An antibody Fv against a HigA family antidote

Our target is a HigA family antidote from Pseudomonadota, the antitoxin of a bacterial addiction module. The site combines a loop near its amino terminus, the helix that follows, and a long helix toward the carboxyl terminus with its flanking loops.

Here is the target: MSNSLIIKTITEDTTMMHSYPHPGEILKETVFTPLHLSVTDAAERLSMSRVALSRVLNGKAGISPDLALRLEKAGVSTARFWINLQANYDLWLARQHEQPSVRPLQATAA

And here is the starting Fv: VH: QVQLVQSGAEVKKPGASVKVSCKAFGYDRLGYGIHWVRQAPGQGLEWVGWIIPEVPYTNYAQKFQGRVTMTRDTSISTAYMELSRLRSDDTAVYYCARDDMELIKFDIWGQGTMVTVSS VL: DIQMTQSPSSVSASVGDRVTIACRASESIGSYLNWYQQRPGKAPQLLIYAASTLQSGVPSRFSGSGSGTDFTLTINSLQPEDFATYYCQQSRNYPWTFGGGTKLEIK

Modelled complex:
Amino acid sequence: MSNSLIIKTITEDTTMMHSYPHPGEILKETVFTPLHLSVTDAAERLSMSRVALSRVLNGKAGISPDLALRLEKAGVSTARFWINLQANYDLWLARQHEQPSVRPLQATAA
Amino acid sequence: QVQLVQSGAEVKKPGASVKVSCKAFGYDRLGYGIHWVRQAPGQGLEWVGWIIPEVPYTNYAQKFQGRVTMTRDTSISTAYMELSRLRSDDTAVYYCARDDMELIKFDIWGQGTMVTVSS
Amino acid sequence: DIQMTQSPSSVSASVGDRVTIACRASESIGSYLNWYQQRPGKAPQLLIYAASTLQSGVPSRFSGSGSGTDFTLTINSLQPEDFATYYCQQSRNYPWTFGGGTKLEIK
């Protein structure tokens, strides 16, 4: 008596609109999946906890500057690339909310 | 000055595939992302998908999923779009466009590649 | 998908005229709207991004306004080179959808 199999199939439904890709998703799909990396082994090599790395790969945490530098040292692109990818995502996410009224910090020329 | 130059026009039969190239010249060549946008004759613009060349990473509009593949060769600063199982309603000009790092605005476009699908 | 509706589909105008083109989104897109100009036989060119910010090199006779669902491109004092088709595009969420276009013709 297990309804869990049906629930997983339903939750994998492709009808959901994809958001702007999370940097952690990109890291998982382009590095971890192709290399068959275990999260446990990769976390050891990156000198971080398995939980912290898992949060990044599952989109629960961003790629910090420290992680970006460690990815570079590990031979996975550049730190600048990962930092820029995270910044683009953070701006996209922030733009999904209306911002409050903001007054200029300097006078308008005209 | 950054410029995107695309491969020449193609005439294909239904069921065939086409591969269009997009070569970048100038500073920061392929940049952050290369998008592909098509325009059927007399019609508007339609986003096909994009590639982040550094990794690479791709994302495709759902109507093209399973028929389109986007690739690149960074050594020659060239991005590619391959569309398979062509049909007559795939007849269009296909553009590549570079987004800048400020999000999804297409500031530099290739000249376009006409792909005609006819029997 | 976010649907983008432009009006009018075409407009005839004379050099020196002021023209406005409307774009409506099917749901709120904030200020995340871009405008492109496409001359016959040419690739589109970016005019305006973030609803109202002119791209570098674009003449000041072009302006954009609006937020939420209703947006306007305005061309003051039309020049001969402005006769083209104009497209809006939302940049809030993918797929990055375009409006149907507005063809601006010389009278």
């Amino acid at each position: 008596m297990s309804n869990s199999l049906i629930i997983k199939t339903i939750t994998e439904d492709t009808t959901m609109m994809h958001s702007y890709p999370h940097p952690g998703e990109i890291l998982k799909e382009t590095v971890f999946t192709p290399l068959h990396l275990s999260v446990t082994d990769a976390a050891e090599r990156l000198s971080m906890s398995r939980v912290a790395l898992s949060r990044v790969l599952n989109g629960k945490a961003g790629i910090s500057p420290d992680l970006a530098l460690r990815l570079e040292k590990a031979g996975v692109s550049t730190a600048r690339f990962w930092i820029n990818l995270q910044a683009n995502y953070d701006l996209w996410l922030a733009r999904q909310h209306e911002q409050p009224s903001v007054r200029p910090l300097q006078a308008t020329a005209a | 000055q950054v410029q995107l130059v695309q491969s020449g026009a193609e005439v294909k039969k239904p069921g065939a595939s086409v591969k269009v190239s997009c070569k970048a010249f100038g500073y920061d060549r392929l940049g952050y992302g290369i998008h592909w946008v098509r325009q059927a004759p007399g019609q508007g613009l339609e986003w096909v998908g994009w590639i982040i060349p550094e990794v690479p990473y791709t994302n495709y509009a759902q109507k093209f999923q399973g028929r389109v593949t986007m690739t690149r060769d960074t050594s020659i600063s060239t991005a590619y779009m391959e569309l398979s199982r062509l049909r007559s309603d795939d007849t269009a000009v296909y553009y590549c466009a570079r987004d800048d790092m400020e999000l999804i605005k297409f500031d530099i476009w290739g000249q376009g590649t006409m792909v005609t699908v006819s029997s | 998908d976010i649907q983008m509706t432009q009006s009018p589909s075409s407009v005839s105008a004379s050099v020196g005229d002021r023209v406005t083109i409307a774009c409506r989104a099917s749901e709120s897109i904030g200020s995340y709207l871009n405008w492109y100009q496409q001359r016959p036989g040419k690739a589109p060119q970016l005019l305006i991004y973030a609803a109202s910010t002119l791209q570098s090199g674009v003449p000041s006779r072009f302006s954009g306004s609006g937020s939420g669902t209703d947006f306007t491109l305005t061309i003051n004092s039309l020049q001969p080179e402005d006769f083209a088709t104009y497209y809006c595009q939302q940049s809030r969420n993918y797929p990055w959808t375009f409006g149907g276009g507005t063809k601006l013709e010389i009278k």

Every structure and outcome we discuss is a computer's prediction about the interface, and none is a laboratory measurement. Binder residues carry H: or L: for the heavy or light chain, and target residues have no prefix. Numbering runs sequentially along each chain, without an antibody scheme.

At the start, heavy CDR2 lies against a largely hydrophobic patch of Pro21, Ile26, Thr30, Phe81 and Trp82. Heavy CDR3 meets Tyr20 and Arg95, and the light chain reaches His18, Arg95 and Gln96. We compare each candidate with the parent, meaning the best design so far.

We begin with leucine in place of H:Phe106, a CDR3 residue without lasting target contact, and phenylalanine in place of L:Tyr32, which rests on Arg95 from CDR1. This candidate is predicted to bind better and becomes the parent. The Fv shifts, and L:Phe32 touches Trp92 as well as Arg95. Losing the hydroxyl may help the ring settle there, though either mutation could be responsible.

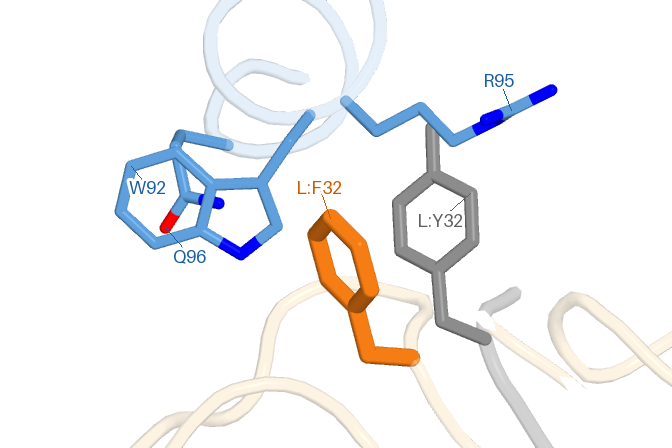
Phenylalanine in place of L:Tyr32 near Trp92, Arg95 and Gln96, with the old side chain gray, the new one orange and target residues blue. Each close-up shows one of several predicted models, with close polar atoms joined by dashes; the description keeps to bonds found in a majority of the models.

Next come glutamine in place of L:Phe32, the ring against Trp92 and Arg95, and leucine in place of L:Asn93, which grazes His18 and Ser19 from CDR3. The modelled interaction gets much stronger, and both are carried forward. The pose moves again, L:Gln32 hydrogen-bonds to Gln96, and L:Leu93 lies against Met17 and Ser19. Framework L:Ile2 also meets Met17, so a small hydrophobic cluster probably contributes.

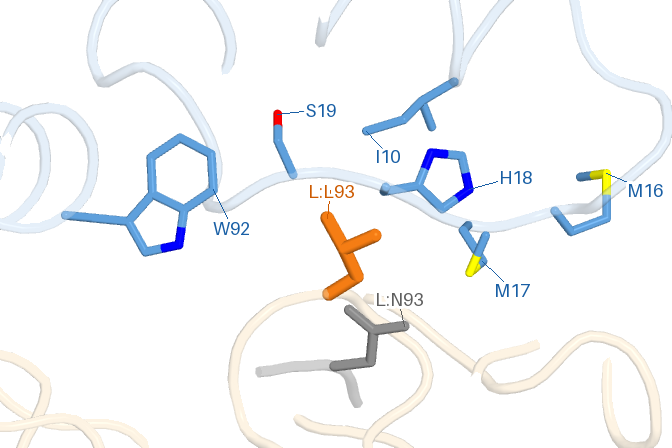
Leucine in place of L:Asn93, with Met17, His18, Ser19 and Trp92.

Now consider valine in place of L:Gly30, a CDR1 residue with no persistent contact. The candidate is superior by the score and takes over as parent. The valine touches Gln96, His97 and Glu98, and framework L:Ser67 gains a hydrogen bond to Glu98, although L:Leu93 leaves Ser19. A compact side chain seems to fill vacant space at the helix's end.

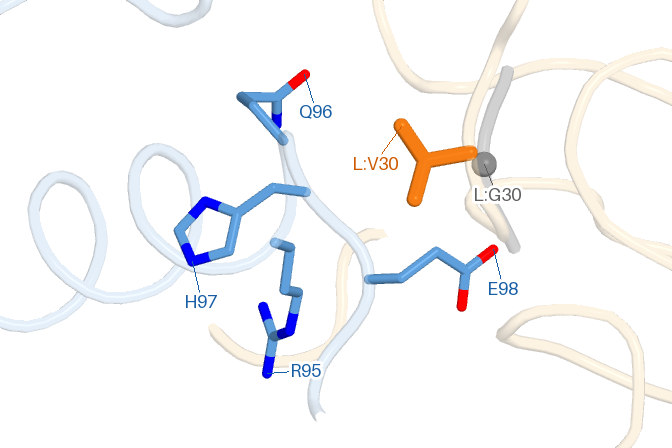
Valine in place of L:Gly30, with Gln96, His97 and Glu98.

We then put tyrosine in place of H:Val55, which nestles among Ile26, Thr30, Phe81 and Trp82, and glutamine in place of L:Ser91, which has no regular partner. Predicted binding is far worse, so the parent stays. The tyrosine bonds to the Ser77 backbone but leaves Ile26 and Phe81, while the glutamine only brushes Trp92. The ring may be too large for valine's niche.

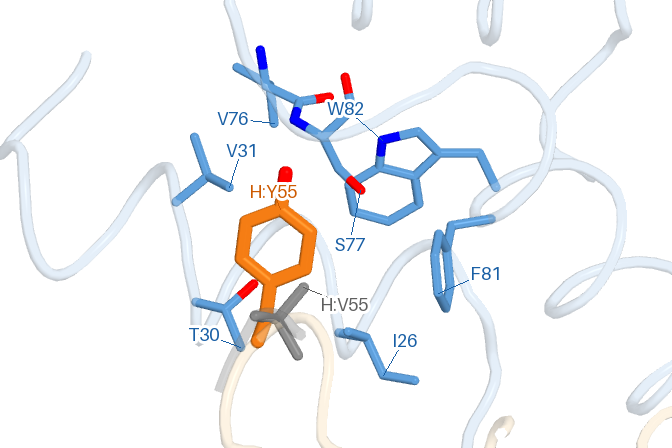
Tyrosine in place of H:Val55, with Ile26, Thr30, Ser77, Phe81 and Trp82.

Take histidine in place of L:Ser31, which skims Glu98, and phenylalanine in place of L:Tyr94, which lies along His18, Ser19 and Tyr20 and bonds to His18 backbone to backbone. The modelled interaction is about the same, and we keep the parent. The histidine still skims Glu98, and phenylalanine retains the backbone bond and Tyr20 contact, suggesting that the hydroxyl is dispensable.

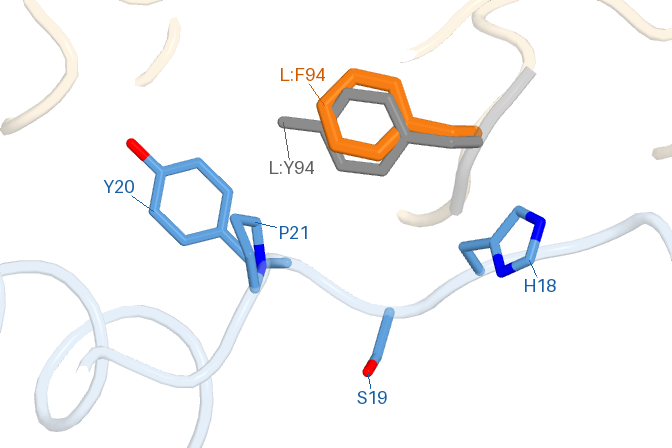
Phenylalanine in place of L:Tyr94, with His18, Ser19 and Tyr20.

What about alanine in place of L:Tyr94, on that same stretch from His18 to Tyr20? This candidate is predicted to bind far worse and is dropped. Alanine scarcely reaches His18 and Ser19, the backbone bond disappears, and H:Trp50 comes off Pro21. The ring probably holds the two loops in register.

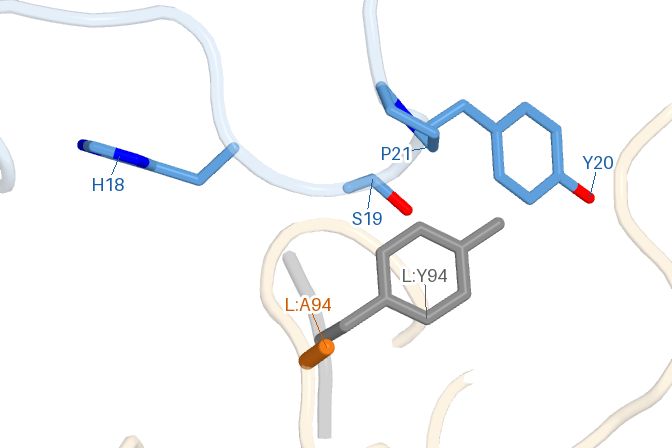
Alanine in place of L:Tyr94, with His18, Ser19, Tyr20 and Pro21.

On the heavy chain, we have arginine in place of H:Tyr57, which covers Pro21, Ile26 and Thr30, and isoleucine in place of H:Leu103, now only grazing Arg95. By the score this is far inferior, and neither is kept. Arginine forms a salt bridge with Glu29 but leaves Thr30. Isoleucine meets Tyr20 and Asn88, while its loop loses backbone bonds to Tyr20 and Arg95. Those losses may outweigh the new charge pair.

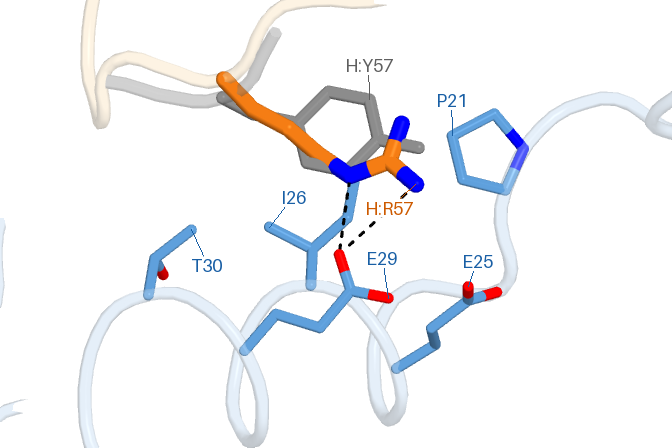
Arginine in place of H:Tyr57, with Pro21, Ile26, Glu29 and Thr30.

Another candidate has alanine in place of H:Ile104, which leans on Tyr20 and Trp92, and leucine in place of L:Ser31, at the edge of Glu98. The modelled interaction gets much weaker, and the parent stands. In a shifted pose, alanine holds Tyr20 but misses Trp92, and leucine finds no stable partner. Alanine is probably too short to span both aromatic rings.

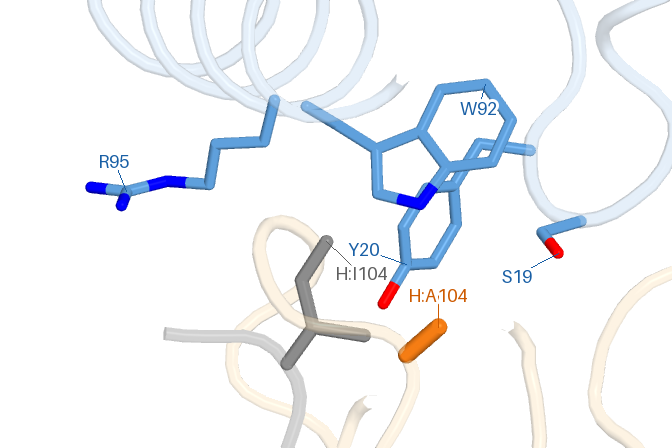
Alanine in place of H:Ile104, with Tyr20 and Trp92.

Now we try phenylalanine in place of H:Tyr57, over Pro21, Ile26 and Thr30, with leucine in place of H:Met101, whose backbone bonds to Tyr20. The pair is predicted to bind worse and is set aside. Phenylalanine preserves tyrosine's contacts, but the Tyr20 bond goes, and H:Ile104 loses Tyr20 and Trp92. That points tentatively to a disturbed heavy CDR3.

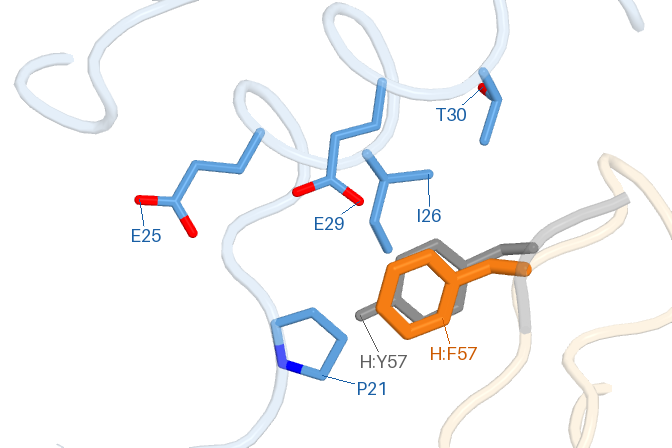
Phenylalanine in place of H:Tyr57, with Pro21, Ile26 and Thr30.

Back on the light chain, tyrosine goes in place of L:Gln32, which touches Arg95 and bonds to Gln96, and isoleucine in place of L:Leu93, on Met17. The result is far inferior by the score, so we discard it. Tyrosine bonds to Gln96 and the Trp92 backbone, and isoleucine keeps Met17. However, L:Val30 loses Gln96 and His97, and L:Ile2 loses Met17, so the new shapes may displace their neighbours.

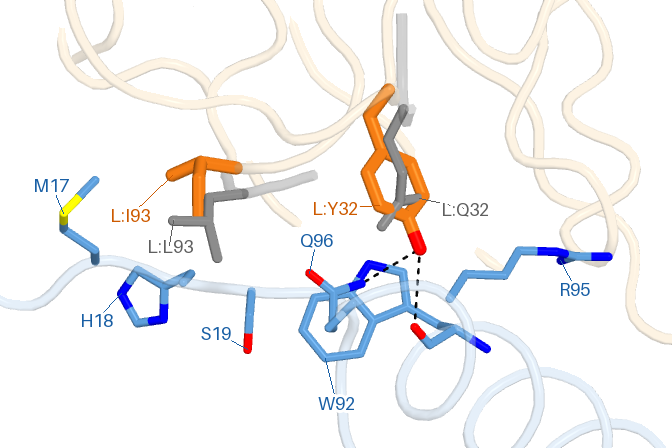
Tyrosine in place of L:Gln32 and isoleucine in place of L:Leu93, with Met17, Trp92, Arg95 and Gln96.

Next is phenylalanine in place of H:Arg29, a CDR1 residue making no consistent contact. Predicted binding is essentially unchanged, and the parent remains. The ring does not engage the target either, which likely explains the indifference.

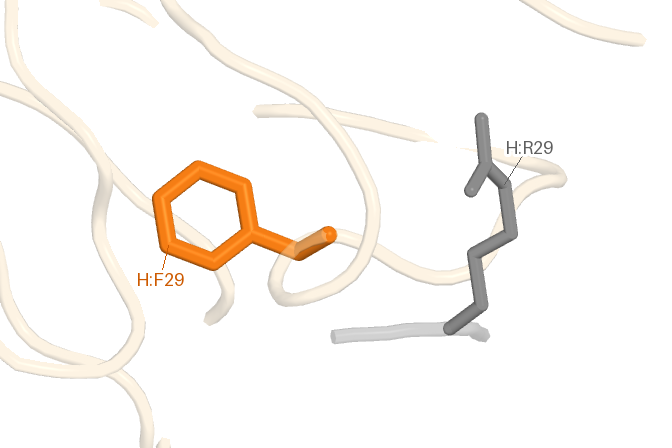
Phenylalanine in place of H:Arg29, with the old binder overlaid on the new pose and no target residue near enough to draw.

Consider histidine in place of H:Ile104, against Tyr20 and Trp92, together with isoleucine in place of L:Leu93, against Met17. The modelled interaction gets weaker, and neither goes forward. The Fv repositions, with isoleucine still on Met17. Histidine touches Tyr20 and bonds to the Ser19 backbone but misses Trp92, perhaps a poor trade for a hydrophobic bridge.

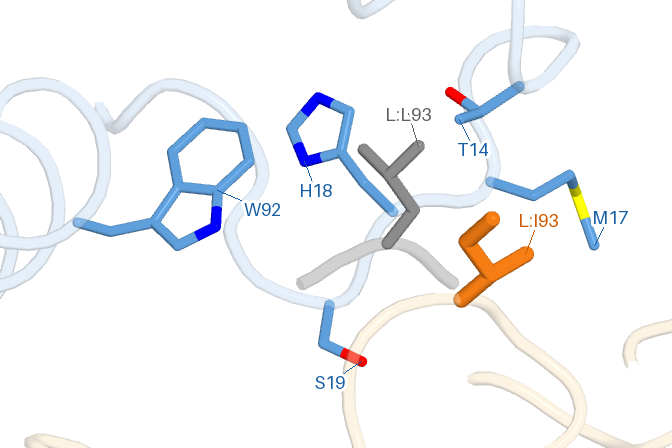
Isoleucine in place of L:Leu93, with Met17, His18, Ser19 and Trp92.

We return to tyrosine in place of H:Val55, in its niche among Ile26, Thr30, Phe81 and Trp82, now with arginine in place of L:Ser31, beside Glu98. This is predicted to bind worse, leaving the parent in place. Arginine makes a salt bridge with Glu98, though L:Val30 loses that residue. Tyrosine reaches Val31, Val76 and Ser77 but gives up Ile26 and Trp82, again suggesting excess bulk.

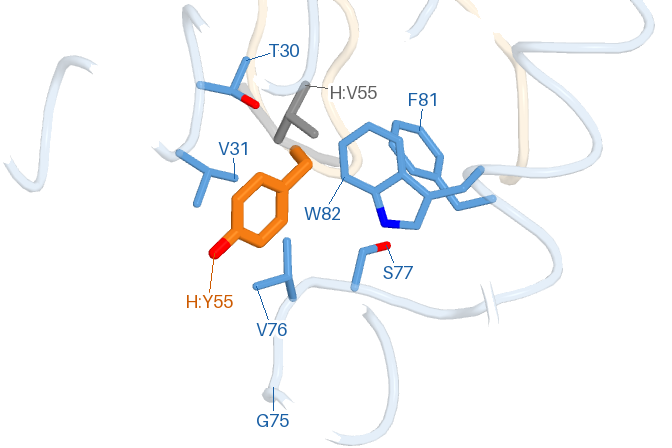
Tyrosine in place of H:Val55, with Thr30, Val31, Val76, Ser77 and Phe81.

Here we have tyrosine in place of H:Glu54, which bonds to Ser77 and touches Phe81, and glutamine in place of H:Glu102, whose backbone bonds to Arg95. The modelled interaction weakens greatly, and both are dropped. Tyrosine keeps only Phe81, glutamine makes glancing contacts, and H:Val55 loses Ile26 and Trp82. Either lost hydrogen bond may have helped seat the heavy chain.

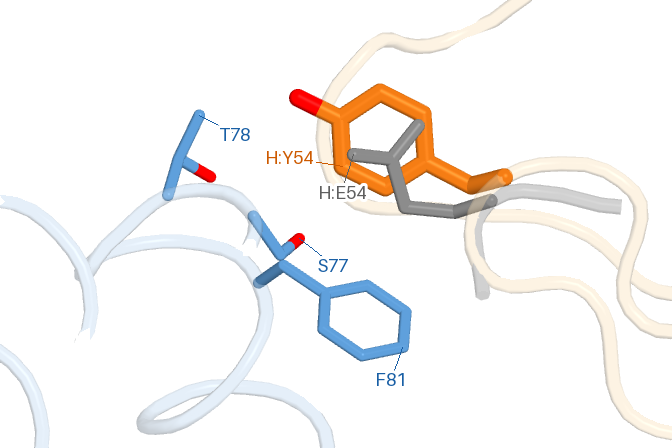
Tyrosine in place of H:Glu54, with Ser77, Thr78 and Phe81.

Suppose we put asparagine back in place of L:Leu93, the partner of Met17. This single mutation is inferior by the score, so leucine stays. Asparagine merely brushes His18 and Ser19, and L:Tyr94 slips off Tyr20. This isolates a benefit of leucine, most likely its hydrophobic fit against the methionine.

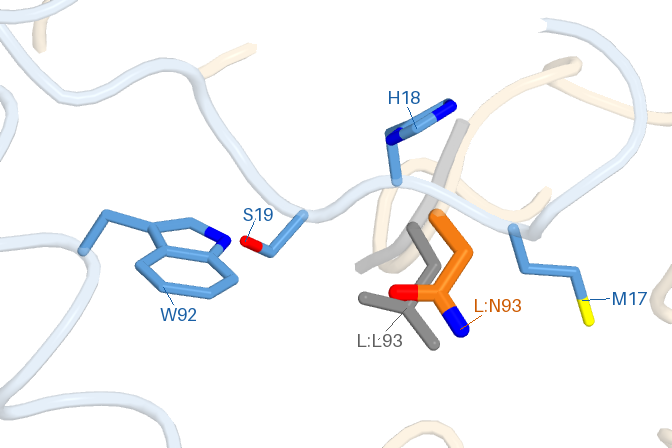
Asparagine in place of L:Leu93, with Met17, His18 and Ser19.

Then come tyrosine in place of H:Trp50, which rests on Pro21, and threonine in place of L:Leu93, on Met17. The candidate is predicted to bind worse and is not kept. Tyrosine hardly reaches Pro21, and threonine only skims His18 and Trp92. Both may be too small for their partners, though we cannot separate their effects.

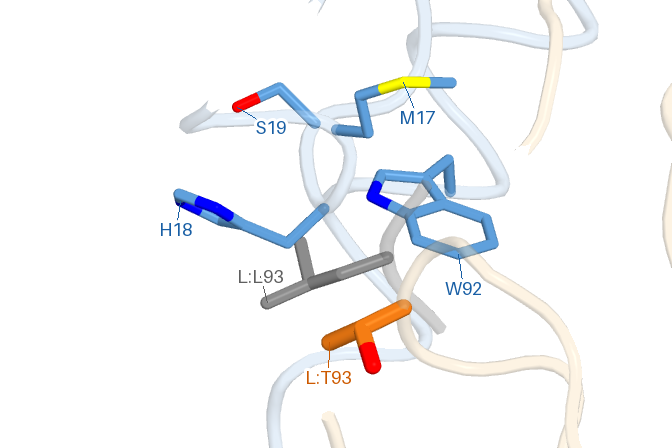
Threonine in place of L:Leu93, with Met17, His18 and Trp92.

Now take leucine in place of L:Val30, which spans Gln96, His97 and Glu98, and asparagine in place of L:Leu93, against Met17. The modelled interaction gets far weaker, and the parent holds. The new leucine retains only Gln96, asparagine has just a faint touch on Met17, and the L:Ser67 bond to Glu98 disappears. Since asparagine alone costs less, leucine probably fits the helix's end less well than valine.

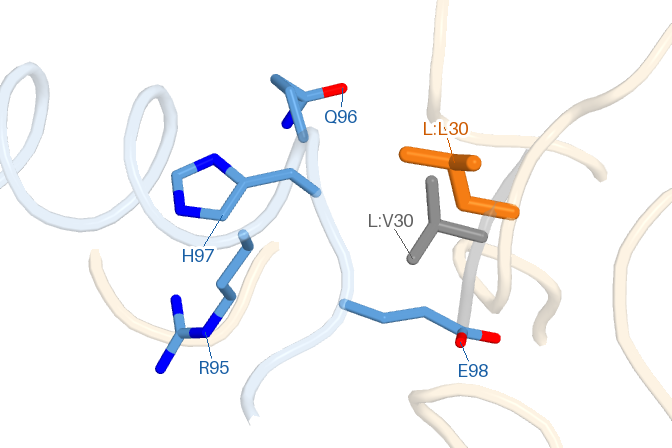
Leucine in place of L:Val30, with Gln96, His97 and Glu98.

We also have histidine in place of H:Leu30, which grazes Thr78, and aspartate in place of L:Tyr94, along His18, Ser19 and Tyr20. By the score this is inferior, and we keep the parent. Histidine makes no lasting contact, while aspartate touches only His18, without the backbone bond. Once more, the missing ring is a plausible cause.

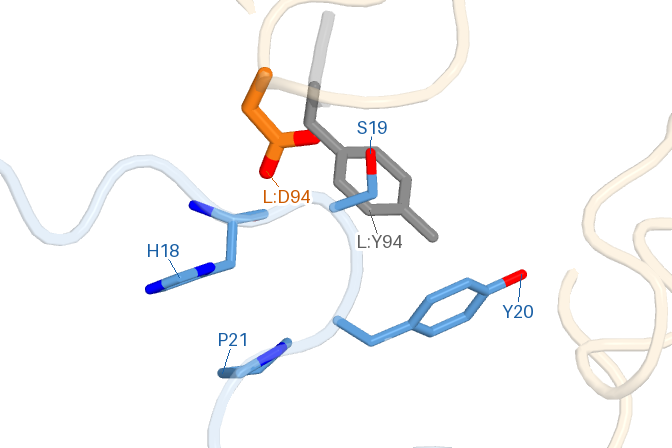
Aspartate in place of L:Tyr94, with His18, Ser19 and Tyr20.

The best design overall is therefore the third candidate, carrying H:Leu106, L:Val30, L:Gln32 and L:Leu93. It is predicted to bind far better than the start, and its interface is modelled with confidence.

Its sequence is: VH: QVQLVQSGAEVKKPGASVKVSCKAFGYDRLGYGIHWVRQAPGQGLEWVGWIIPEVPYTNYAQKFQGRVTMTRDTSISTAYMELSRLRSDDTAVYYCARDDMELIKLDIWGQGTMVTVSS VL: DIQMTQSPSSVSASVGDRVTIACRASESIVSQLNWYQQRPGKAPQLLIYAASTLQSGVPSRFSGSGSGTDFTLTINSLQPEDFATYYCQQSRLYPWTFGGGTKLEIK

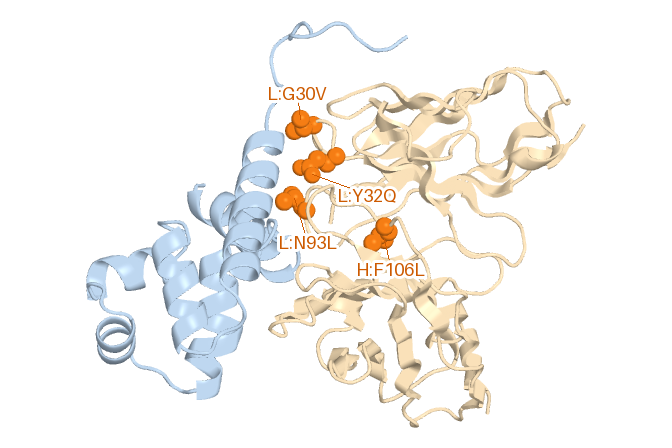
The whole final complex, with the target pale blue, the binder pale orange and side chains that differ from the start as orange spheres.

So what does this target want? On the light chain, the predictions favor a compact hydrophobic residue, L:Val30, at the end of the long helix, L:Leu93 against Met17, and an aromatic ring at L:94 beside Tyr20. Single mutations support all three. Paired mutations suggest a slender polar residue, L:Gln32, facing Gln96.

On the heavy chain, where the interface evidence comes from pairs, they favor broad rings, H:Trp50 and H:Tyr57, over Pro21, a small hydrophobic H:Val55 between Ile26 and Trp82, and H:Glu54 bonding to Ser77. They also favor an aliphatic H:Ile104 bridging Tyr20 and Trp92, with its loop's backbone bonds to Tyr20 and Arg95 intact. They discourage bulk at H:55, small or polar residues at L:93 and H:104, and removal of the ring at L:94. In these models, a new salt bridge does not rescue a candidate that gives up the existing close fit.